Minibinder edits against a Pseudomonadales thioesterase

The target is a thioesterase from Pseudomonadales: MELGMTLEEITSEGLIVRLPYSDKIVGNPDTGVIHGGAITSLMDQSCGLAVAQAIAPDFDITPTIDLRIDYMKPAEPGKDVYAYVEAYRKTRSVVFARGVAYQTNREDPIAHCVANFMRMGLSKVPWKSNKKDEGAAQ

The starting binder is: SERARELRKEIKELAKEMEELAKEQGGTVRVRLKSPNGGSEYDFVGGDADVDEDVDEEELEWILRQLARSLIALIMFVRAQ

Predicted complex (target, then binder):
């Protein structure tokens, strides 16, 4: 399902993604309350993007290891949801990310998120490394 | 210097490329950078990336790295949509 998310802002530390309010993400049509799965998808995709930012220029596929979301209050119907996310620690095997979902003020979030992503190392090819050593001399 | 001139040109080219890619998602993207050394702030929006002439080469190289990382993130975002 396409959620219509847009990348709104990139900072030196992280990024902001917008999840536009639409009937596609409504969980209860009588109240307009947003489905919790939409917030989960927003945070998972946004954190993954922050990981991509943090490991650049390396290319890798970084599947989610773990994602924990603390829902603190329901989203107000009729308003977009924003995610601010950042990668805050890189190791050889794992990138750690965190973020908040909010609607008006980042300091008054509707949810907090912590996530871990696996680094698979797909940009490292041992046989090409050996040929590169030979080719570099040429 | 010539190096600073080349860095400014590359910064402008990346910012323009980011704006063109952002238009593919139907919008624009804002890049806001805060330098770790002096608290200098840079705010690039709409493909505009003019950097003051008194910014030194080390800072320009840092800005360029941040924009390159930003472009990669934007590419991955647009491709995932």
């Amino acid at each position: 399902m396409e959620l219509g998310m847009t990348l709104e802002e990139i900072t030196s530390e992280g990024l902001i993604v917008r999840l536009p309010y639409s009937d596609k993400i409504v969980g209860n049509p009588d109240t307009g309350v947003i489905h919790g799965g939409a917030i989960t998808s927003l945070m998972d995709q946004s954190c993954g993007l922050a990981v991509a930012q943090a490991i650049a220029p390396d290319f890798d596929i970084t599947p989610t290891i773990d994602l924990r979301i603390d829902y603190m209050k329901p989203a107000e119907p009729g308003k977009d949801v924003y995610a601010y996310v950042e990668a805050y620690r890189k190791t050889r095997s794992v990138v750690f990310a965190r973020g908040v979902a909010y609607q008006t003020n980042r300091e008054d979030p509707i949810a907090h998120c912590v996530a871990n992503f696996m680094r698979m190392g797909l940009s490292k090819v041992p046989w090409k490394s050996n040929k590169k050593d030979e080719g570099a001399a040429q | 210097s010539e190096r600073a001139r080349e860095l400014r040109k590359e910064i402008k080219e990346l910012a323009k490329e980011m704006e063109e890619l952002a238009k593919e998602q139907g919008g624009t993207v804002r890049v806001r950078l805060k330098s770790p050394n002096g608290g200098s702030e840079y705010d690039f929006v709409g493909g505009d990336a003019d950097v003051d002439e008194d910014v030194d080469e080390e800072e320009l190289e840092w800005i360029l790295r941040q924009l390159a990382r930003s472009l990669i993130a934007l590419i991955m975002f647009v491709r995932a949509q």

All structures and binding outcomes here are computed predictions, not measurements.

The first candidate carries S70A, and computed binding goes up. In the binder's second helix, serine and alanine both rest against target Ile10. Removing a polar hydroxyl probably suits this hydrophobic neighbour, and alanine also favors a helix. This candidate becomes the template, the design that further edits build on.

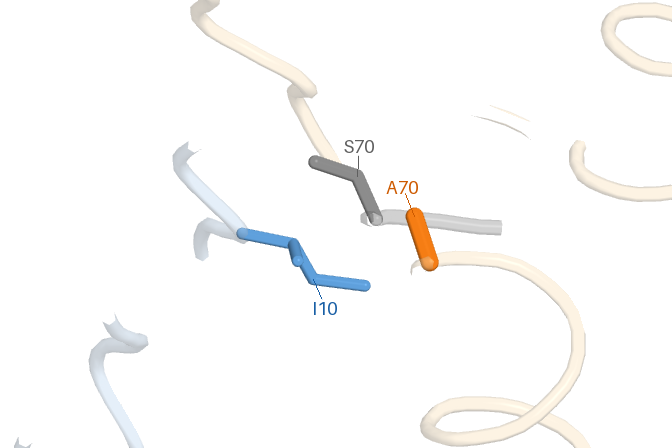
S70A beside target Ile10, with the old side chain gray, the new one orange and the target blue. These views use one predicted model apiece and draw its polar contacts as dashes; the discussion ignores those that don't recur across predictions.

With A73V+I75R, computed binding goes up again. Both edits lie in the second helix. Binder Ala73 only grazes the target, whereas Val73 settles against target Leu49 and Gln53. Position 75 makes no lasting contact before or after, and binder Leu33 and Trp62 leave target Ser12. Better filling by valine is the likelier cause, though the edits are not separated. Both enter the template.

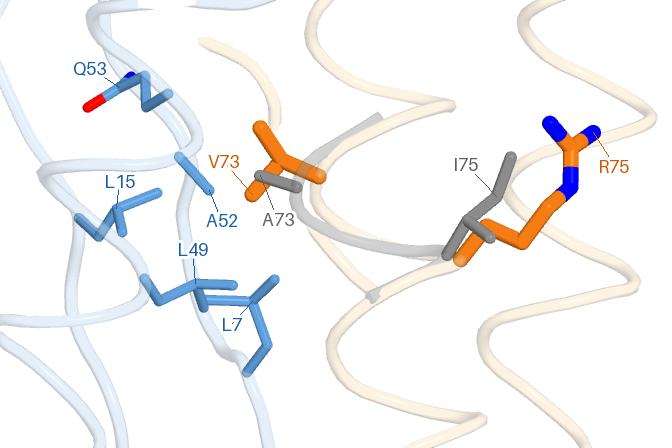
A73V+I75R with target Leu7, Leu15, Leu49, Ala52 and Gln53.

S40R+L74V leaves computed binding about level. Binder position 40, on the second strand, has no stable target contact with either side chain. In the second helix, Leu74 leans on target Leu7, while the shorter valine only brushes Leu7 and Ile10. Binder Val73 gains target Ile10 as binder Phe77 loses target Val17, so small changes may cancel. The template stays.

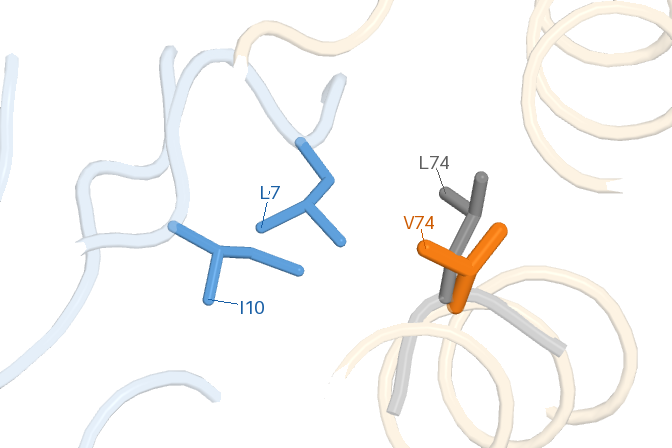
L74V near target Leu7 and Ile10.

A70L sends computed binding sharply down. Binder Leu70 still meets target Ile10 and also reaches Gln53, so the longer side chain touches more yet fares worse. It may wedge the helix away from its best fit in a space suited to a small residue. The template keeps Ala70.

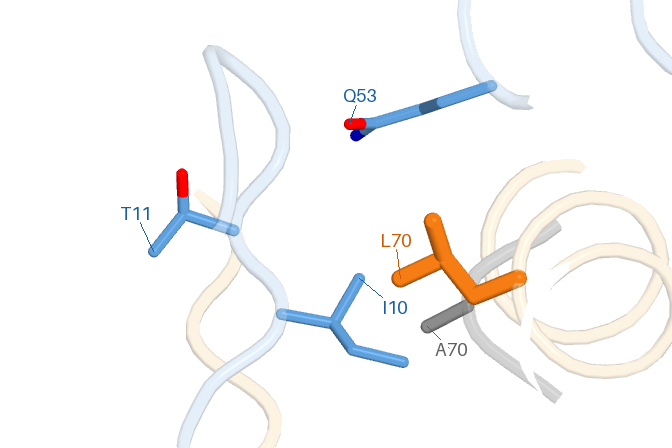
A70L with target Ile10, Thr11 and Gln53.

For Q25D+R30K, computed binding goes down. Gln25, in the binder's first helix, contacts target Thr6 and hydrogen-bonds to the Leu7 backbone; the shorter aspartate loses both. On the binder's first strand, Lys30 keeps arginine's backbone hydrogen bonds to target Glu8 and Ile10. The visible loss is mainly at position 25, but either edit could contribute, and neither is kept.

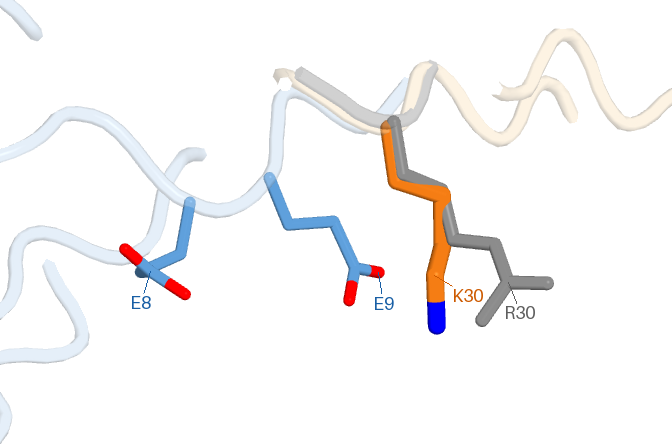
R30K by target Glu8 and Glu9, with the old binder laid onto the new pose.

Computed binding holds roughly steady with M76E. In the binder's second helix, Met76 lies against target Ala52, and glutamate lies against Leu49 instead. Binder Val73 picks up target Ile10 and Leu15, while binder Phe77 loses target Val17. Tolerance of a charge suggests that position 76 is partly exposed. Methionine stays in the template.

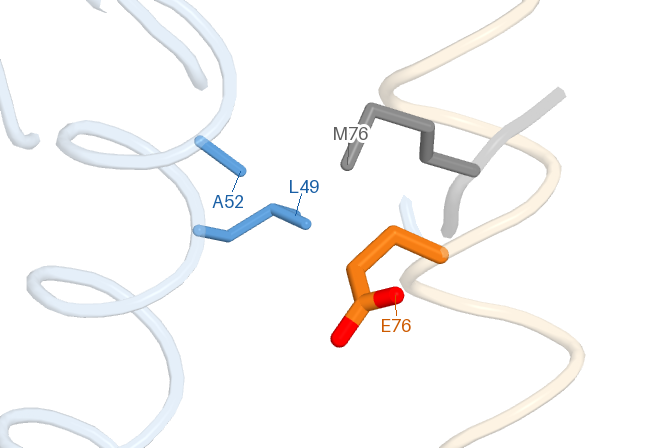
M76E beside target Leu49 and Ala52.

A68L makes little difference to computed binding. Neither alanine nor leucine at this second-helix position contacts the target consistently, which probably explains why the added bulk is neutral. The template is unchanged.

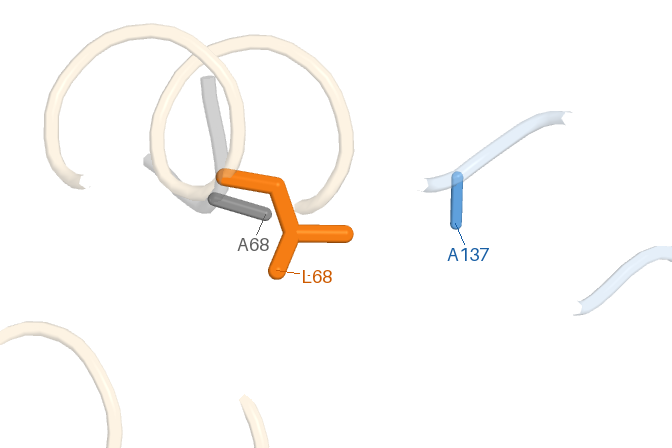
A68L shown with target Ala137.

Under V73A+F77I, computed binding goes down. Binder Ala73 merely skims the surface that valine occupies. Binder Ile77 keeps phenylalanine's contacts with target Met5, Thr6, Leu7 and Leu49 but misses Val17. Both edits take hydrophobic volume from one face of the second helix, plausibly loosening its fit, and both are dropped.

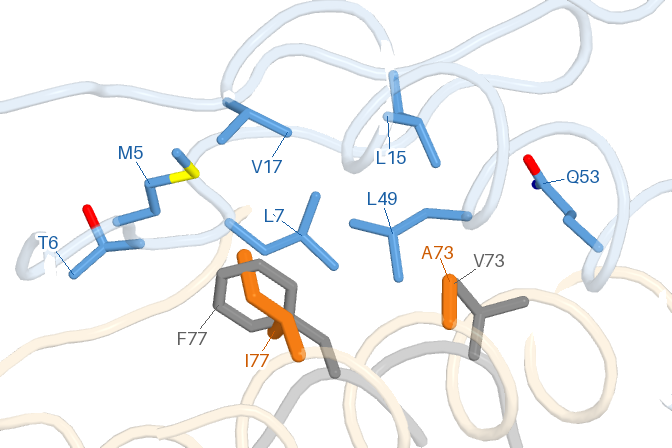
V73A+F77I among target residues including Leu7, Val17, Leu49 and Gln53.

The next candidate is G27M+A68L+L74V+A80S, and computed binding goes up. In the loop after the binder's first helix, Gly27 has no lasting contact, but methionine lies across target Thr6 and Leu7, while binder Gln25 lets go of them. In the second helix, Leu68 grazes target Pro57, Val74 eases off target Leu7, Val73 gains target Ile10, and position 80 stays free of regular contact. Met27 is a plausible source of the gain, since A68L and L74V appeared in neutral candidates, but it is not tested alone. All four edits join the template.

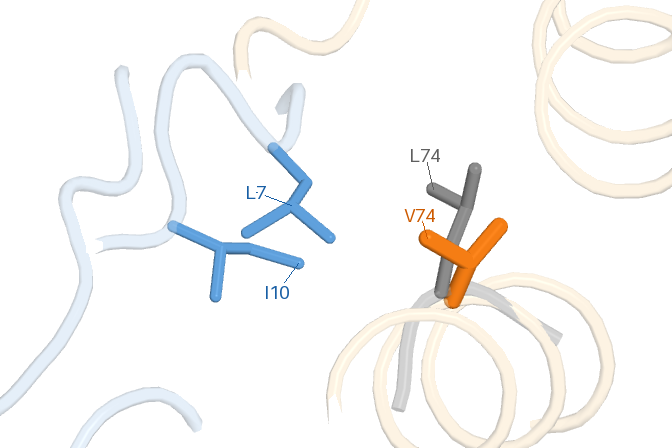
L74V, one of the candidate's edits, with target Leu7 and Ile10.

With R69N+A70V+V73Y+F77A, computed binding goes far down. In the template, these second-helix residues cover a target surface that includes Leu7, Ile10, Leu49 and Ala56. The candidate cannot be placed reliably on the target, so its contacts are unknown. Crowding at binder positions 70 and 73 and a hollow at 77 are possible causes. None of the edits is retained.

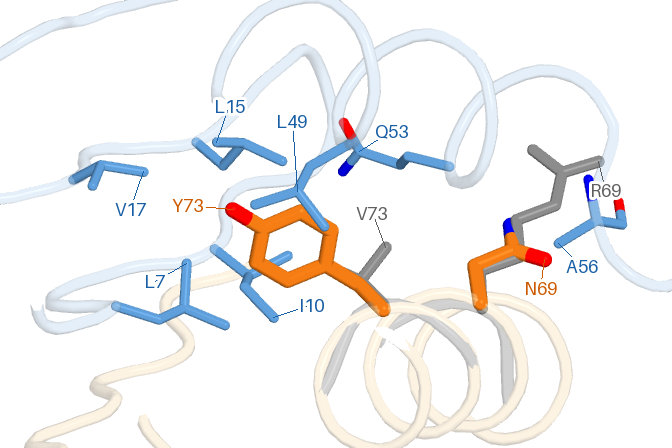
V73Y and R69N, laid onto the earlier design's pose, near target Ile10, Leu49, Gln53 and Ala56.

I72F+F77I also takes computed binding steeply down. Binder Ile72, in the second helix, touches target loop residues Ala56 and Pro57; phenylalanine keeps only Ala56. Binder Ile77 loses target Met5, and binder Arg32 and Lys34 lose their backbone hydrogen bonds to target Ser12. Reshaping the helix face may therefore disturb the strand pairing too. The template stands.

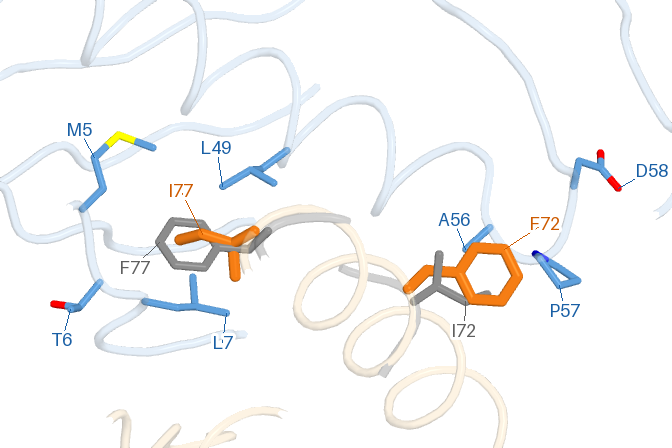
I72F+F77I with target Met5, Leu7, Leu49, Ala56 and Pro57.

Computed binding goes down a long way for R30K+L33I, both on the binder's first strand. Lys30 preserves the backbone bonds to target Glu8 and Ile10 and adds contact with Glu9. Binder position 33 touches the target only lightly before and after. These contacts do not explain so large a loss. The edits are discarded.

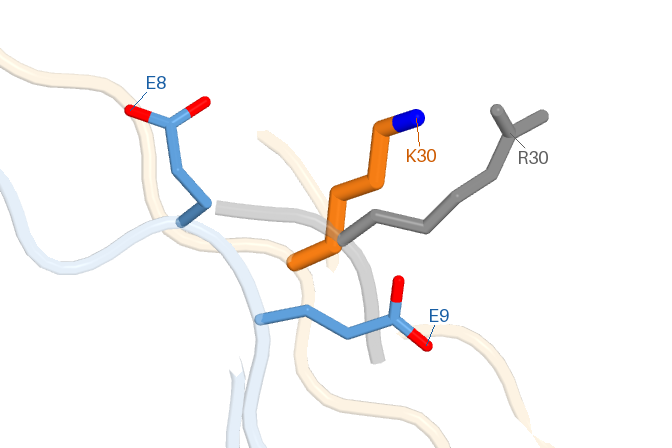
R30K next to target Glu8 and Glu9.

M27Y+T28N+R69F+V74I drives computed binding far down. In the binder loop, Tyr27 and Asn28 keep their predecessors' target neighbours. In the second helix, Phe69 adds target Pro57 to arginine's contact with Ala56, Ile74 presses on target Ile10, and Ile72 loses target Ala56. The new ring at 69 might displace Ile72, but the cause cannot be assigned among four edits. None is carried forward.

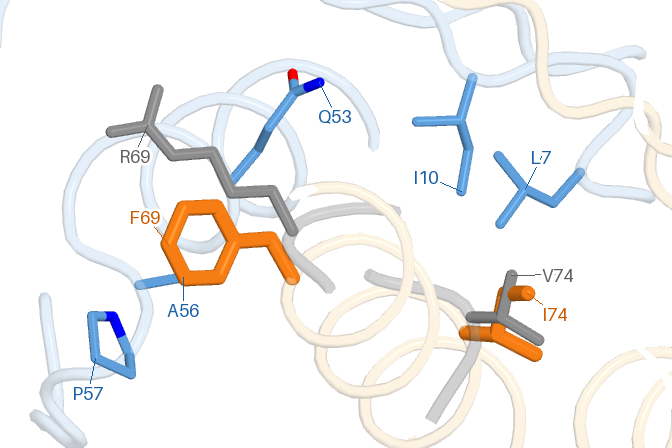
R69F and V74I with target Leu7, Ile10, Gln53, Ala56 and Pro57.

With M27W+F77M, computed binding goes down. Binder Trp27 still covers target Thr6 and Leu7, and binder Met77 meets the same residues as phenylalanine. Binder Ser80 even gains a hydrogen bond to target Gln45. No lost contact accounts for the result, so side-chain shape may matter. The template remains as it is.

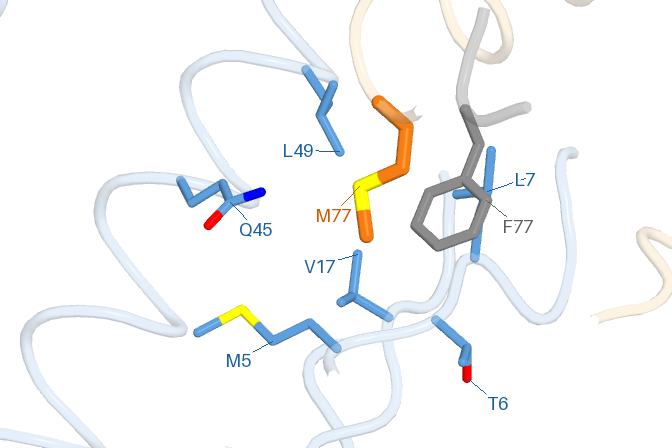
F77M among target Met5, Thr6, Leu7, Val17, Gln45 and Leu49.

V73R alone brings computed binding sharply down. Binder Arg73 keeps target Leu49 and Gln53 but loses Ile10, and binder Ile72 comes away from target Ala56 and Pro57. A long, charged side chain probably fits badly in this largely hydrophobic site and shifts the helix. Valine is retained.

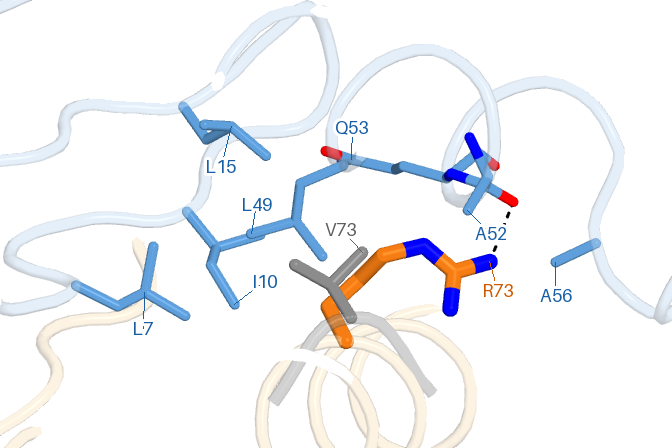
V73R with target residues including Ile10, Leu49, Gln53 and Ala56.

For M27F+R30K, computed binding goes down. Binder Phe27 lies on target Thr6 and Leu7 as methionine does, and binder Lys30 keeps the strand pairing while adding target Glu9. The contacts offer no clear reason, although every candidate containing R30K has lost ground. Neither edit is adopted.

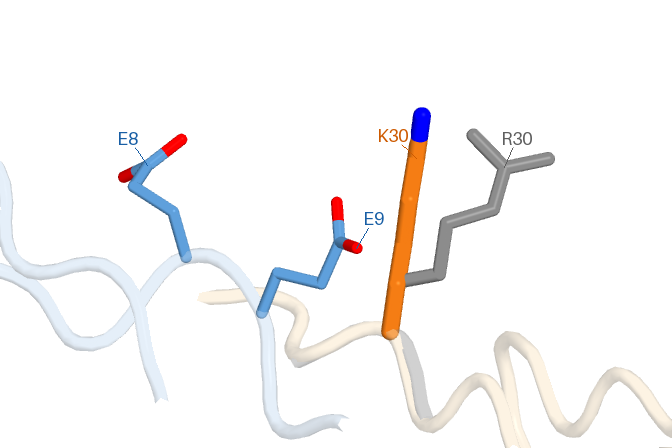
R30K alongside target Glu8 and Glu9.

Computed binding also goes down with M27Y+V29I. Both binder loop positions keep their target partners: Thr6 and Leu7 for position 27, Leu7 and Ile10 for position 29. The larger side chains may fit less comfortably around target Leu7, though the contacts do not show it. The template keeps Met27 and Val29.

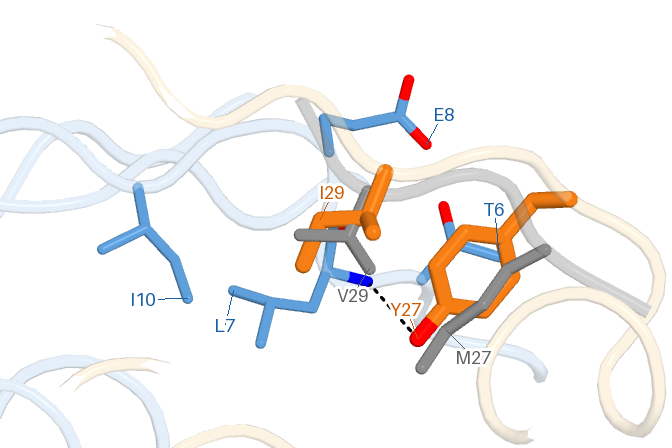
M27Y+V29I with target Thr6, Leu7, Glu8 and Ile10.

V31I+K34Y leaves computed binding essentially unchanged. On the binder's first strand, Ile31 meets target Ile10 more firmly than valine does. Binder Tyr34 adds target Thr11 and keeps the hydrogen bond to target Ser12, which comes from its backbone and so needs no lysine. The extra contact brings no clear predicted benefit, and the template stays.

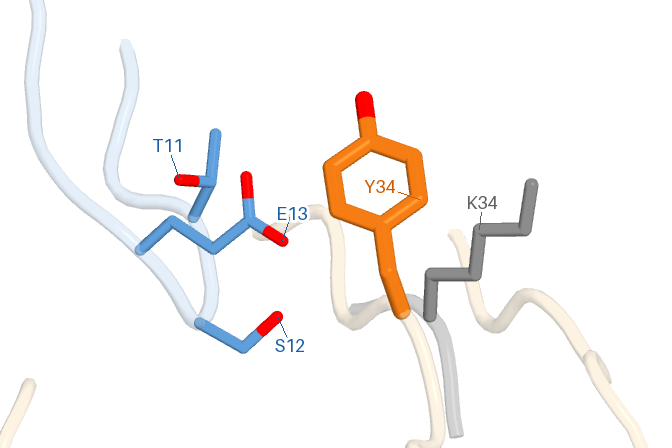
K34Y beside target Thr11, Ser12 and Glu13.

With F77I by itself, computed binding goes down. Binder Ile77 still reaches target Met5, Thr6, Leu7 and Leu49. Elsewhere, binder Lys34 loses its bond to target Ser12, while binder Val73 gains target Leu7 and Leu15 and binder Leu68 gains target Trp127. The broad phenylalanine ring probably fills this site better than a smaller, branched side chain. The edit is not kept.

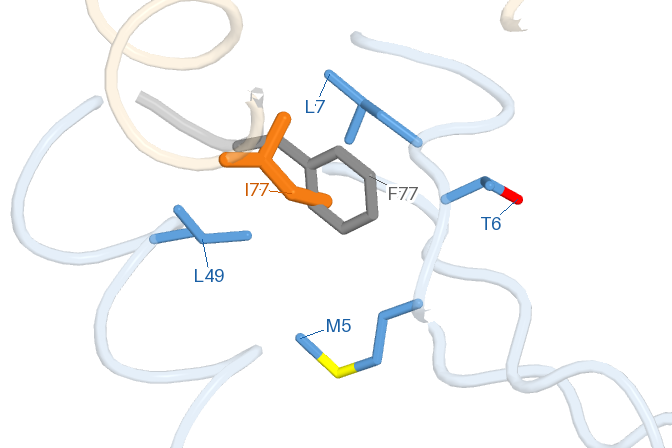
F77I with target Met5, Thr6, Leu7 and Leu49.

The best design overall is the standing template, G27M+A68L+S70A+A73V+L74V+I75R+A80S. Its computed binding is far above that of the start, and its interface is predicted with confidence.

Its sequence is: SERARELRKEIKELAKEMEELAKEQGMTVRVRLKSPNGGSEYDFVGGDADVDEDVDEEELEWILRQLLRALIVVRMFVRSQ

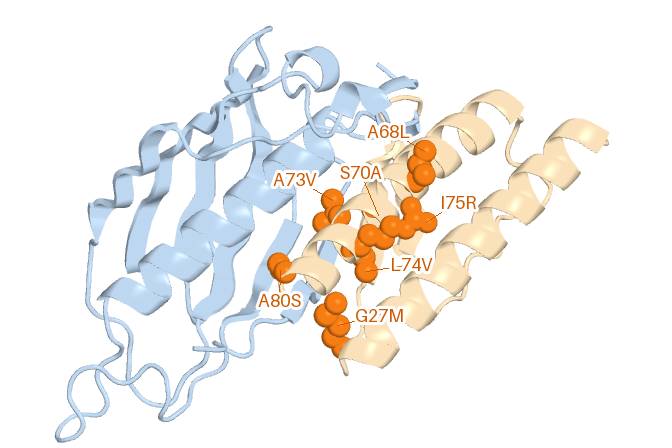
The final complex, with the target pale blue, the binder pale orange and side chains that differ from the start as orange spheres.

The predictions favor a binder that pairs a strand with the target and lays a closely fitted hydrophobic helix face beside it. Binder positions 30, 32 and 34 supply backbone hydrogen bonds to target Glu8, Ile10 and Ser12, and binder Arg32 forms a salt bridge with target Glu9. On the helix, the favored side chains are a small alanine at 70 against target Ile10, a compact valine at 73 against Ile10, Leu49 and Gln53, and phenylalanine at 77 over Met5, Thr6, Leu7 and Leu49. Binder Ile72 covers target Ala56 and Pro57, while binder Met27 and Val29 flank target Leu7, though none of these three is tested alone. Binder positions 68 and 76 tolerate the changes tried.

The clearest things to avoid, for predicted binding, are leucine's bulk at 70, arginine's length and charge at 73, and loss of the ring at 77. Aromatic residues at 27 and lysine at 30 also accompany losses each time, but only alongside other edits. On this target, the predictions favor side chains of the fitting size and shape over those that simply touch more residues.